User: What surface of the target does the binder cover? The target is the RQC P-site tRNA stabilizing factor from Clostridia, possibly a single domain of it, and the binder is an antibody Fv.

Target sequence: MRLDKFLKLSRLIKRRTVAKEACDKGMVSVNGKVAKAGDILKVGDIIEIDFGTRVIKAEVLDLKEHALKEDAEKMYRLI

Starting design: VH: QVQLKQSGPGLVQPSQSLSITCTVSGFSLTNNFVHWVRQSPGKGLEWLGVIYIKGPTDYNTPFTSRLSINKDNSKSQVFFKMNSLQSNDTAIYYCARAKQGNLLIFDYWGQGTLVTVSA VL: DILLTQSPVILSVSPGERVSFSCRASQSIDYYLHWYQQRTNGSPRLLIKYTNQLVSGIPSRFSGSGSGTDFTLSINSVESEDIADYYCQQTFQSPSTFGAGTKLELK

This is the structural model for those sequences.
């Protein structure tokens, strides 16, 4: 699953435009490396999002596509 | 060794433009953010703006209309340009590095460029 | 913008004494407060990030504490190389802002 799609579906970043902007600014890293929106995730990957004023760190748990909002929180674990 | 070396003019006429080049070494502009901060007697340390790893910029609101930050990753250079200088723009101008994970915290600074705007 | 008020303006101490620098925020900034040292004719140098995290290469005589609106930088035994201006910075809210500084001088 692409990073940008994961960020949208997981709702780690609620607004898609904010998620794209964060990637374009280099604010997102995967396993310690600056990530691209098109990077392919695998289960166990560590995502870090640095907004400057806040930092979010999460482990990827599930990459299956879900239609329900309640399933979005099951895609990751906050660290 | 992480270094930021600054060049550019020290004396500027009113209404002229300021240009400063920050040449970096010991790190890559593709993995690090560069900020600009000035220090003046009247306002102390004042954040001006940032160029992000992938090229987008953000500027402090008072400077949005007259500040432009650009970079050349292959030359390890960041370019600062500010237009329409006035006497209250007299300050020491710094470029400063921030790492991924610490976007707004400046762990290495350039030597500073003293800019004097004649009255 | 968040105002940071540093006090006192000048600290005058003897070598080996313990000193504390105060930084007070106009609103809660949680722990998003950082400290810099600036020696005469030098550039700022990061000492402490996130209230109390000592930066690699900074002497252990430096420490930080506080939360919310009240923050303290401490040097437990001042050395001559510590003569400098000290600044706090908040990163809780954009734009990031700095205090006006406290000057440390030796008697």
């Amino acid at each position: 699953m692409r990073l940008d799609k994961f960020l949208k579906l997981s709702r780690l970043i609620k607004r898609r435009t904010v998620a794209k902007e964060a990637c374009d600014k280099g604010m997102v890293s995967v396993n310690g490396k600056v990530a691209k929106a098109g990077d392919i995730l695998k289960v166990g990957d560590i995502i870090e999002i640095d907004f400057g004023t806040r930092v979010i760190k999460a482990e990827v748990l599930d990459l299956k596509e879900h239609a329900l909002k309640e399933d979005a929180e099951k895609m990751y674990r906050l660290i | 060794q992480v270094q930021l070396k600054q060049s550019g003019p020290g004396l500027v006429q009113p209404s002229q433009s300021l240009s400063i080049t920050c040449t970096v070494s010991g790190f890559s502009l593709t993995n690090n953010f560069v900020h600009w901060v000035r220090q003046s007697p009247g306002k102390g340390l004042e954040w001006l703006g940032v160029i992000y790893i992938k090229g987008p910029t953000d500027y402090n609101t008072p400077f949005t209309s007259r500040l432009s930050i650009n970079k050349d990753n292959s030359k390890s250079q960041v370019f600062f340009k500010m237009n329409s200088l006035q006497s209250n723009d007299t300050a020491i101008y710094y470029c400063a590095r921030a790492k991924q994970g610490n976007l707004l915290i400046f762990d290495y600074w350039g030597q500073g460029t003293l800019v004097t705007v004649s009255a | 913008d968040i105002l940071l008020t540093q006090s006192p303006v000048i600290l005058s101490v003897s070598p080996g004494e313990r000193v504390s620098f105060s930084c007070r925020a106009s609103q809660s900034i949680d722990y998003y407060l950082h400290w810099y040292q600036q020696r005469t004719n030098g550039s700022p140098r990061l000492l402490i990030k996130y209230t109390n995290q000592l930066v690699s290469g900074i002497p252990s005589r430096f420490s930080g504490s506080g939360s919310g609106t009240d923050f303290t930088l401490s040097i437990n035994s001042v050395e001559s190389e510590d003569i400098a201006d000290y600044y706090c910075q908040q990163t809780f809210q954009s734009p990031s802002t700095f205090g006006a500084g406290t000057k440390l001088e030796l008697k």

Reply: It covers the end of a helix at target C23 to K25, the loop at G26 and M27, and strands bearing V28, S29, E48, D50 and V55. Loops at V34 to K36 and F51 to T53 complete the patch. Heavy-chain CDR-H2 lies over the helix end, and CDR-H3 runs past D50.

Numbering is sequential along each chain and follows no antibody scheme. All structures and outcomes here are computed by a structural model, so they are plausible predictions that no measurement has verified. Each step is compared with the incumbent, the best design so far.

User: Is it correct to say that heavy-chain G101H, in CDR-H3, outperforms the starting design?

Reply: No, it is predicted to underperform by a wide margin, so the starting design remains the incumbent. Heavy-chain G101 hydrogen-bonds through its backbone to target D50. With histidine there, the model finds no reliable placement, so the new contacts cannot be read. Glycine has no side chain and can adopt backbone angles that other residues resist, and either property may matter here.

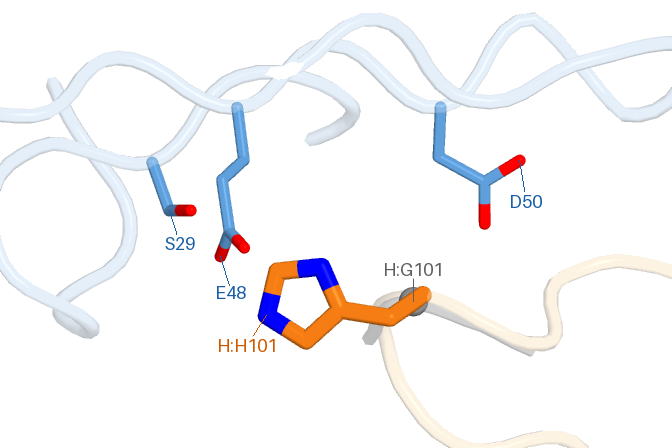
Heavy-chain G101H beside target S29, E48 and D50, with the old side chain gray, the new one orange and target residues blue. The close-ups each come from a single predicted structure, whose polar contacts are dashed; only those that persist from model to model count as bonds in the text.

User: Does heavy-chain K54L, in CDR-H2, weaken or strengthen the association?

Reply: It strengthens the predicted association and becomes the incumbent. The lysine lies against target D24, K25 and G26 and hydrogen-bonds to the backbone of A35. Leucine gives up that bond, keeps the other contacts and forms a backbone-to-backbone hydrogen bond with K25. Its shape may suit the helix end, and it removes a positive charge from beside a target lysine.

Contacts also shift elsewhere, which makes the cause hard to isolate. Light-chain Y32 gains a hydrogen bond to the backbone of target T53, heavy-chain Q100 loses its bond to the backbone of G26, and light-chain F92 lets go of R54.

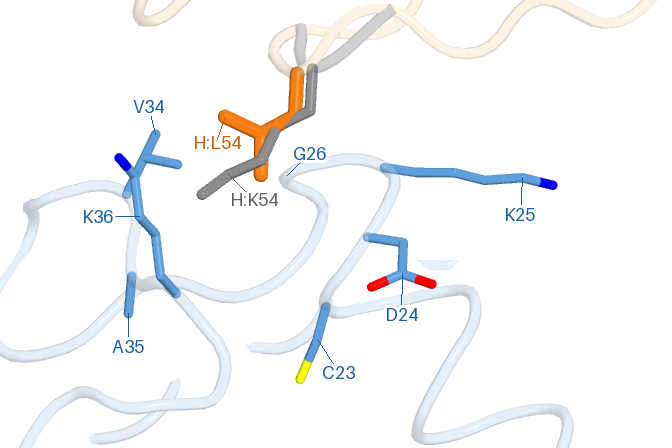
Heavy-chain K54L with target C23 to G26 and V34 to K36.

User: Does heavy-chain Q100F, in CDR-H3, undermine what the incumbent already does well?

Reply: No, it builds on it with a large predicted gain, and this variant takes over. The glutamine only grazes target G26, V28, S29, V34 and D50. Phenylalanine settles against M27, V28, S29, E48 and D50. A broad, rigid ring can cover both nonpolar side chains and the carbon portions of polar ones, so it probably fills a surface that glutamine leaves loosely covered.

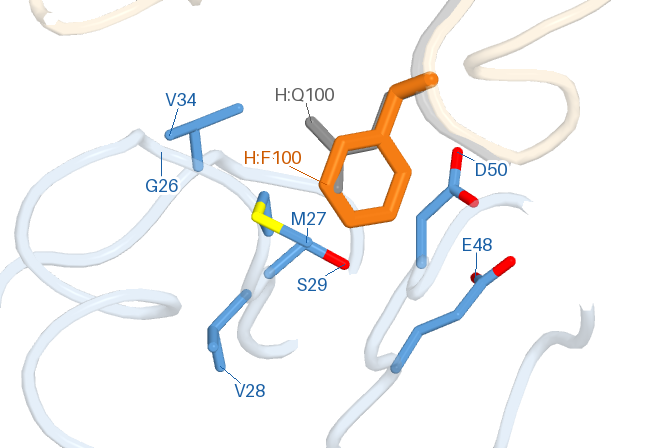
Heavy-chain Q100F with target G26 to S29, V34, E48 and D50.

User: Is light-chain Y32L, in CDR-L1, likely to harm binding?

Reply: No, it is predicted to be beneficial, and it joins the two heavy-chain mutations in the incumbent. Tyrosine rests against target T53 and hydrogen-bonds to its backbone, while leucine keeps only the close contact. The contacts alone do not explain the gain. Perhaps the smaller side chain fits the threonine better, and an exposed hydrogen bond adds little when water can supply the same thing.

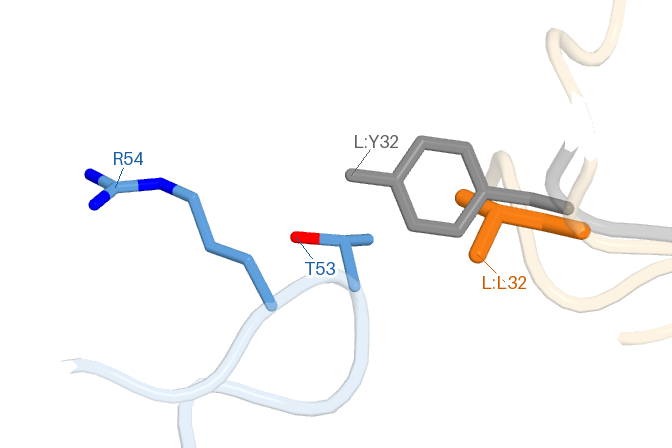
Light-chain Y32L with target T53 and R54.

User: Does heavy-chain L54I, in CDR-H2, give the target a stronger partner than the incumbent?

Reply: No, a much weaker one by prediction, so leucine stays. Isoleucine still meets target D24, K25 and G26, but it loses the backbone hydrogen bond to K25 and the contact with K36 that leucine makes in the incumbent. Heavy-chain Y52 also parts from target M27. The two side chains are isomers, so hydrophobicity alone is not enough. Isoleucine branches right next to the backbone, which may keep the loop from seating against the helix end.

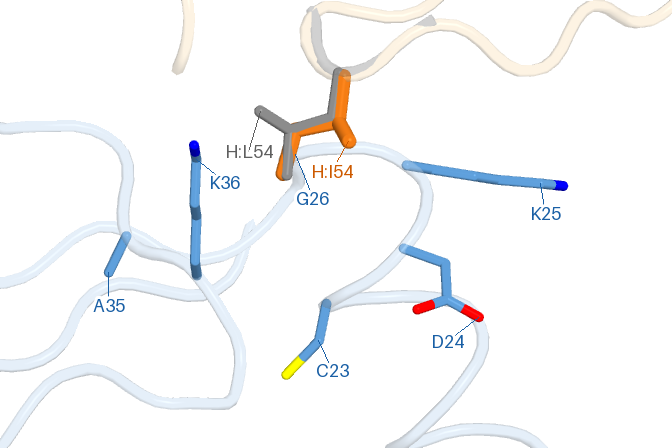
Heavy-chain L54I with target C23 to G26, A35 and K36.

User: Is heavy-chain N102H, in CDR-H3, better, worse or the same for binding?

Reply: About the same in the predictions, and the incumbent keeps its asparagine. Both residues hydrogen-bond to target D50 through the backbone. That bond does not use the side chain, which probably explains why the exchange matters so little.

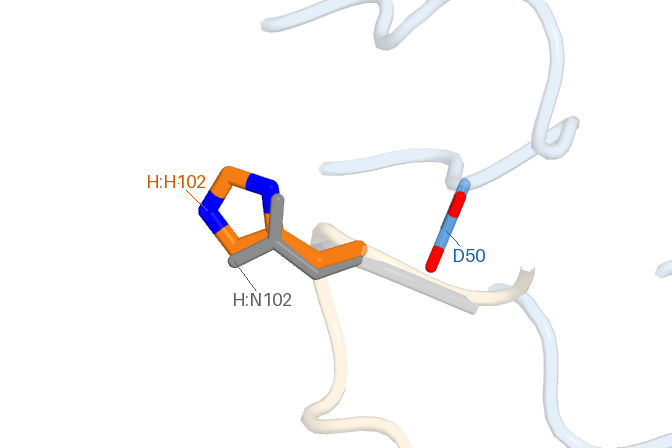
Heavy-chain N102H with target D50.

User: Is it correct that heavy-chain P56D, in CDR-H2, outperforms the incumbent?

Reply: No, its predicted binding is far worse, and it is dropped. Proline sits against target D24 and K25. Aspartate keeps only the K25 contact, with no salt bridge, and heavy-chain L54 loses touch with target K36. Proline's ring may hold the loop in shape, and an acid is probably a poor replacement so near the acidic D24.

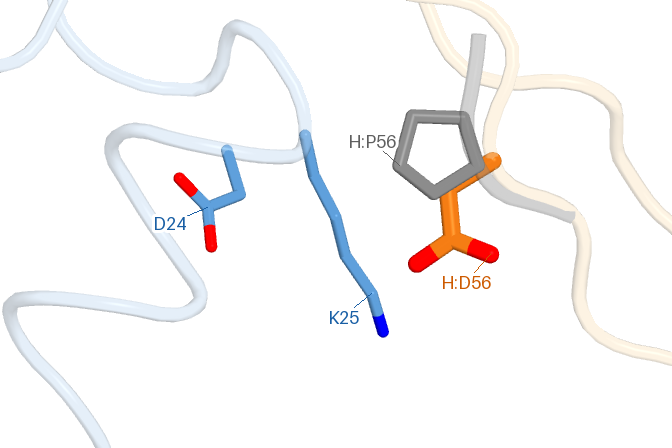
Heavy-chain P56D with target D24 and K25.

User: Does heavy-chain P56E weaken or strengthen the association?

Reply: It is expected to weaken it, though less severely than aspartate, and proline stays. Glutamate preserves the contacts with target D24 and K25, but brings its negative charge close to that of D24. Its extra length may help it keep those contacts. Both acids remove the proline ring and add a charge, so these steps cannot separate the two costs.

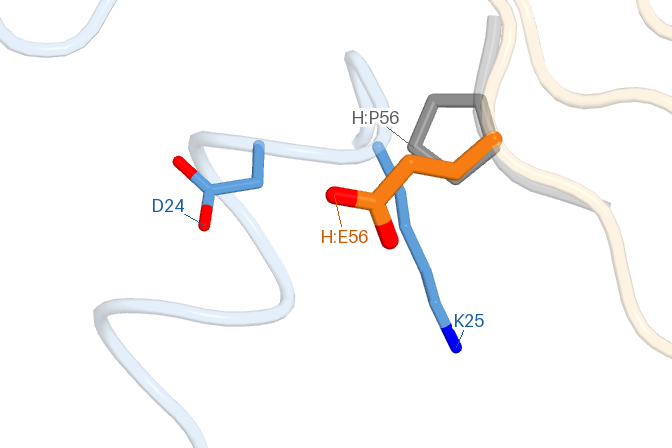
Heavy-chain P56E with target D24 and K25.

User: Does heavy-chain Y52W, in CDR-H2, undermine what the incumbent does well?

Reply: Yes, the model predicts that it does, so tyrosine is retained. Tryptophan lies against the same target residues, K25 and M27, and heavy-chain L103 even gains close contact with M27 and D50. These contacts do not account for the loss, although the larger ring may be an awkward fit.

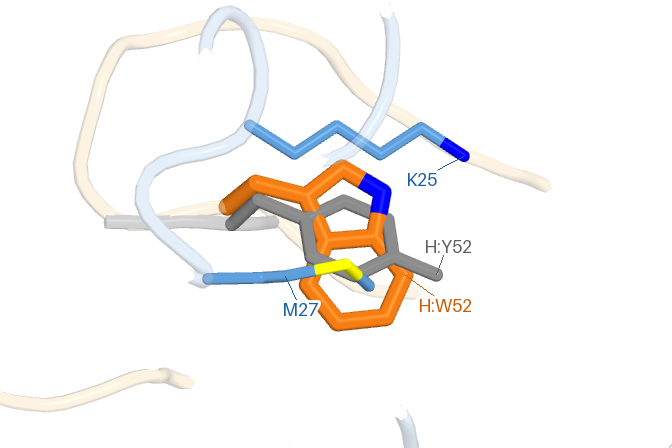
Heavy-chain Y52W with target K25 and M27.

User: Is light-chain T91V, in CDR-L3, likely to be harmful?

Reply: No, its predicted effect is roughly neutral, and the incumbent stands. Threonine and valine are similar in shape, and each only brushes target T53. Trading a hydroxyl for a methyl group probably changes little at the rim of the interface.

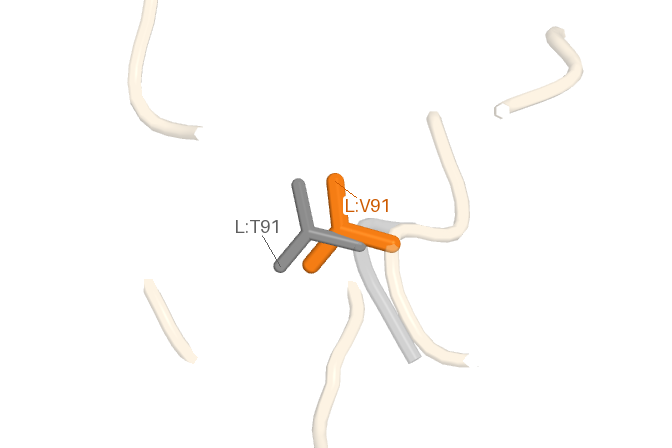
Light-chain T91V, with no target residue near enough to be drawn.

User: Does heavy-chain T30L, in CDR-H1, give the target a stronger partner?

Reply: No, a roughly equivalent one in the model, so the mutation is not carried forward. Threonine makes only glancing contact with target V34, and the longer leucine does no more. A nonpolar side chain seems to gain nothing here because it does not settle onto the target.

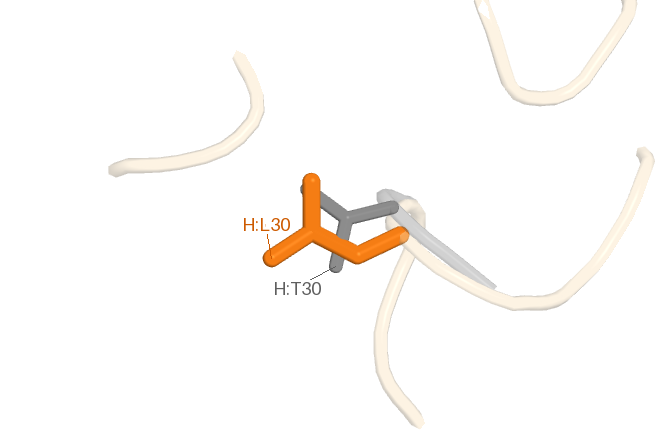
Heavy-chain T30L, with no target residue within drawing range.

User: Is heavy-chain L103F, in CDR-H3, better, worse or the same?

Reply: Worse, as predicted, and leucine stays. Both residues lie against target G52 and hydrogen-bond through the backbone to D50. Phenylalanine also reaches target M27, as heavy-chain F33 now does, but heavy-chain F100 loses the contact with V34 that it has in the incumbent. The added bulk may nudge F100 out of its preferred seat, costing more than the new contacts return.

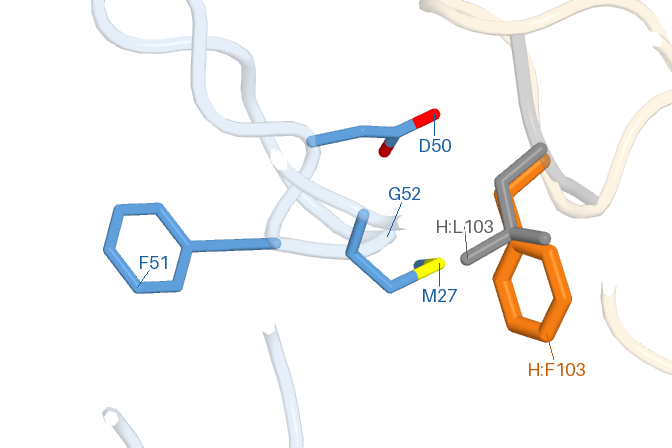
Heavy-chain L103F with target M27 and D50 to G52.

User: Is it correct that heavy-chain F100S, in CDR-H3, outperforms the incumbent?

Reply: No, it falls far behind in predicted binding, and phenylalanine is kept. The ring spans target M27, V28, S29, V34, E48 and D50, whereas serine merely skims S29 and D50. Together with the glutamine comparison, this suggests that the site rewards a large nonpolar face that polar side chains do not supply.

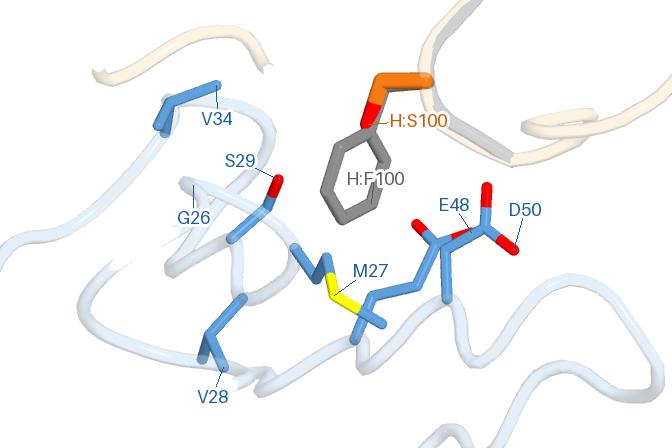
Heavy-chain F100S with target G26 to S29, V34, E48 and D50.

User: Does heavy-chain G101Y, in CDR-H3, weaken or strengthen the association?

Reply: It weakens the modelled association, so glycine remains. Tyrosine keeps the backbone bond to target D50, hydrogen-bonds to E48 and lies against E48 and V55. Heavy-chain L103 also gains close contact with M27 and D50. However, heavy-chain F100 loses its contact with E48, so the neighboring rings may compete for space. Histidine also fares poorly here, even without F100, which suggests that the loop prefers glycine's small size or flexibility in its own right.

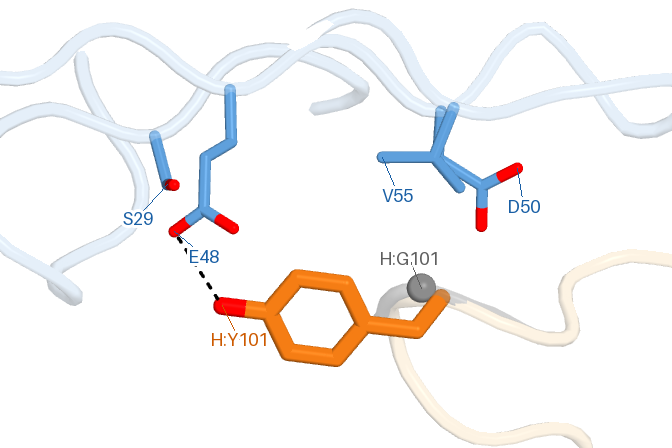
Heavy-chain G101Y with target S29, E48, D50 and V55.

User: Does light-chain Y50W, in CDR-L2, undermine what the incumbent does well?

Reply: No, it is predicted to keep pace, and the incumbent is unchanged. Tyrosine has no consistent contact with the target, while tryptophan reaches T53. This peripheral contact may bury too little surface to matter.

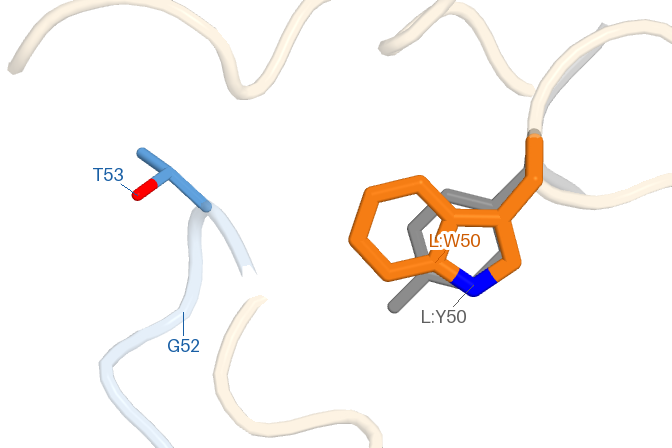
Light-chain Y50W with target G52 and T53.

User: Which design comes out best overall?

Reply: The one with heavy-chain K54L+Q100F and light-chain Y32L. It is predicted to bind far better than the starting design, and its interface is modelled with confidence.

Final design: VH: QVQLKQSGPGLVQPSQSLSITCTVSGFSLTNNFVHWVRQSPGKGLEWLGVIYILGPTDYNTPFTSRLSINKDNSKSQVFFKMNSLQSNDTAIYYCARAKFGNLLIFDYWGQGTLVTVSA VL: DILLTQSPVILSVSPGERVSFSCRASQSIDYLLHWYQQRTNGSPRLLIKYTNQLVSGIPSRFSGSGSGTDFTLSINSVESEDIADYYCQQTFQSPSTFGAGTKLELK

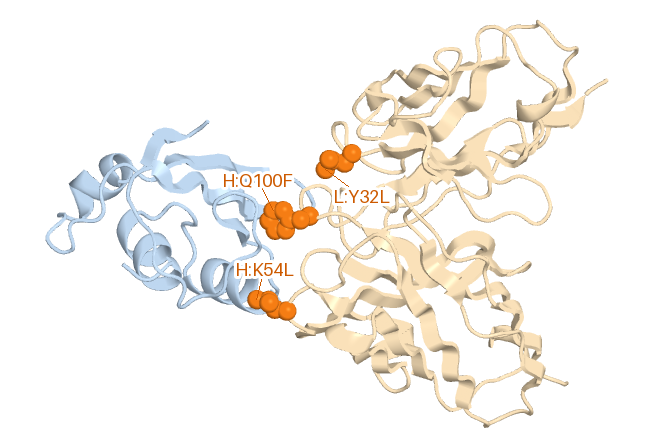
The whole final complex, with the target pale blue, the binder pale orange and the side chains that differ from the start as orange spheres.

User: What does this target want from a binder?

Reply: The predictions favor a large nonpolar side chain over the target surface around M27, V28 and S29, supplied by heavy-chain F100. Beside it, heavy-chain residues 101 to 103 present their backbone to target D50, with glycine preferred at 101, either asparagine or histidine tolerated at 102, and leucine preferred at 103. Heavy-chain L103 and L104 cover target G52.

At the helix end around target D24 and K25, they favor heavy-chain leucine at 54, proline at 56 and tyrosine at 52. Heavy-chain I53 against target V34 and the salt bridge from heavy-chain D58 to target K25 are present in both the starting and final designs, though neither is tested. At target T53, light-chain leucine at 32 is preferred to tyrosine.

In the heavy chain, the predictions argue against polar residues such as serine or glutamine at 100, isoleucine or lysine at 54, acids at 56, and added bulk at 52, 101 or 103, even when it brings new contacts. The mutations at the rim, at heavy-chain 30 and light-chain 50 and 91, make little predicted difference.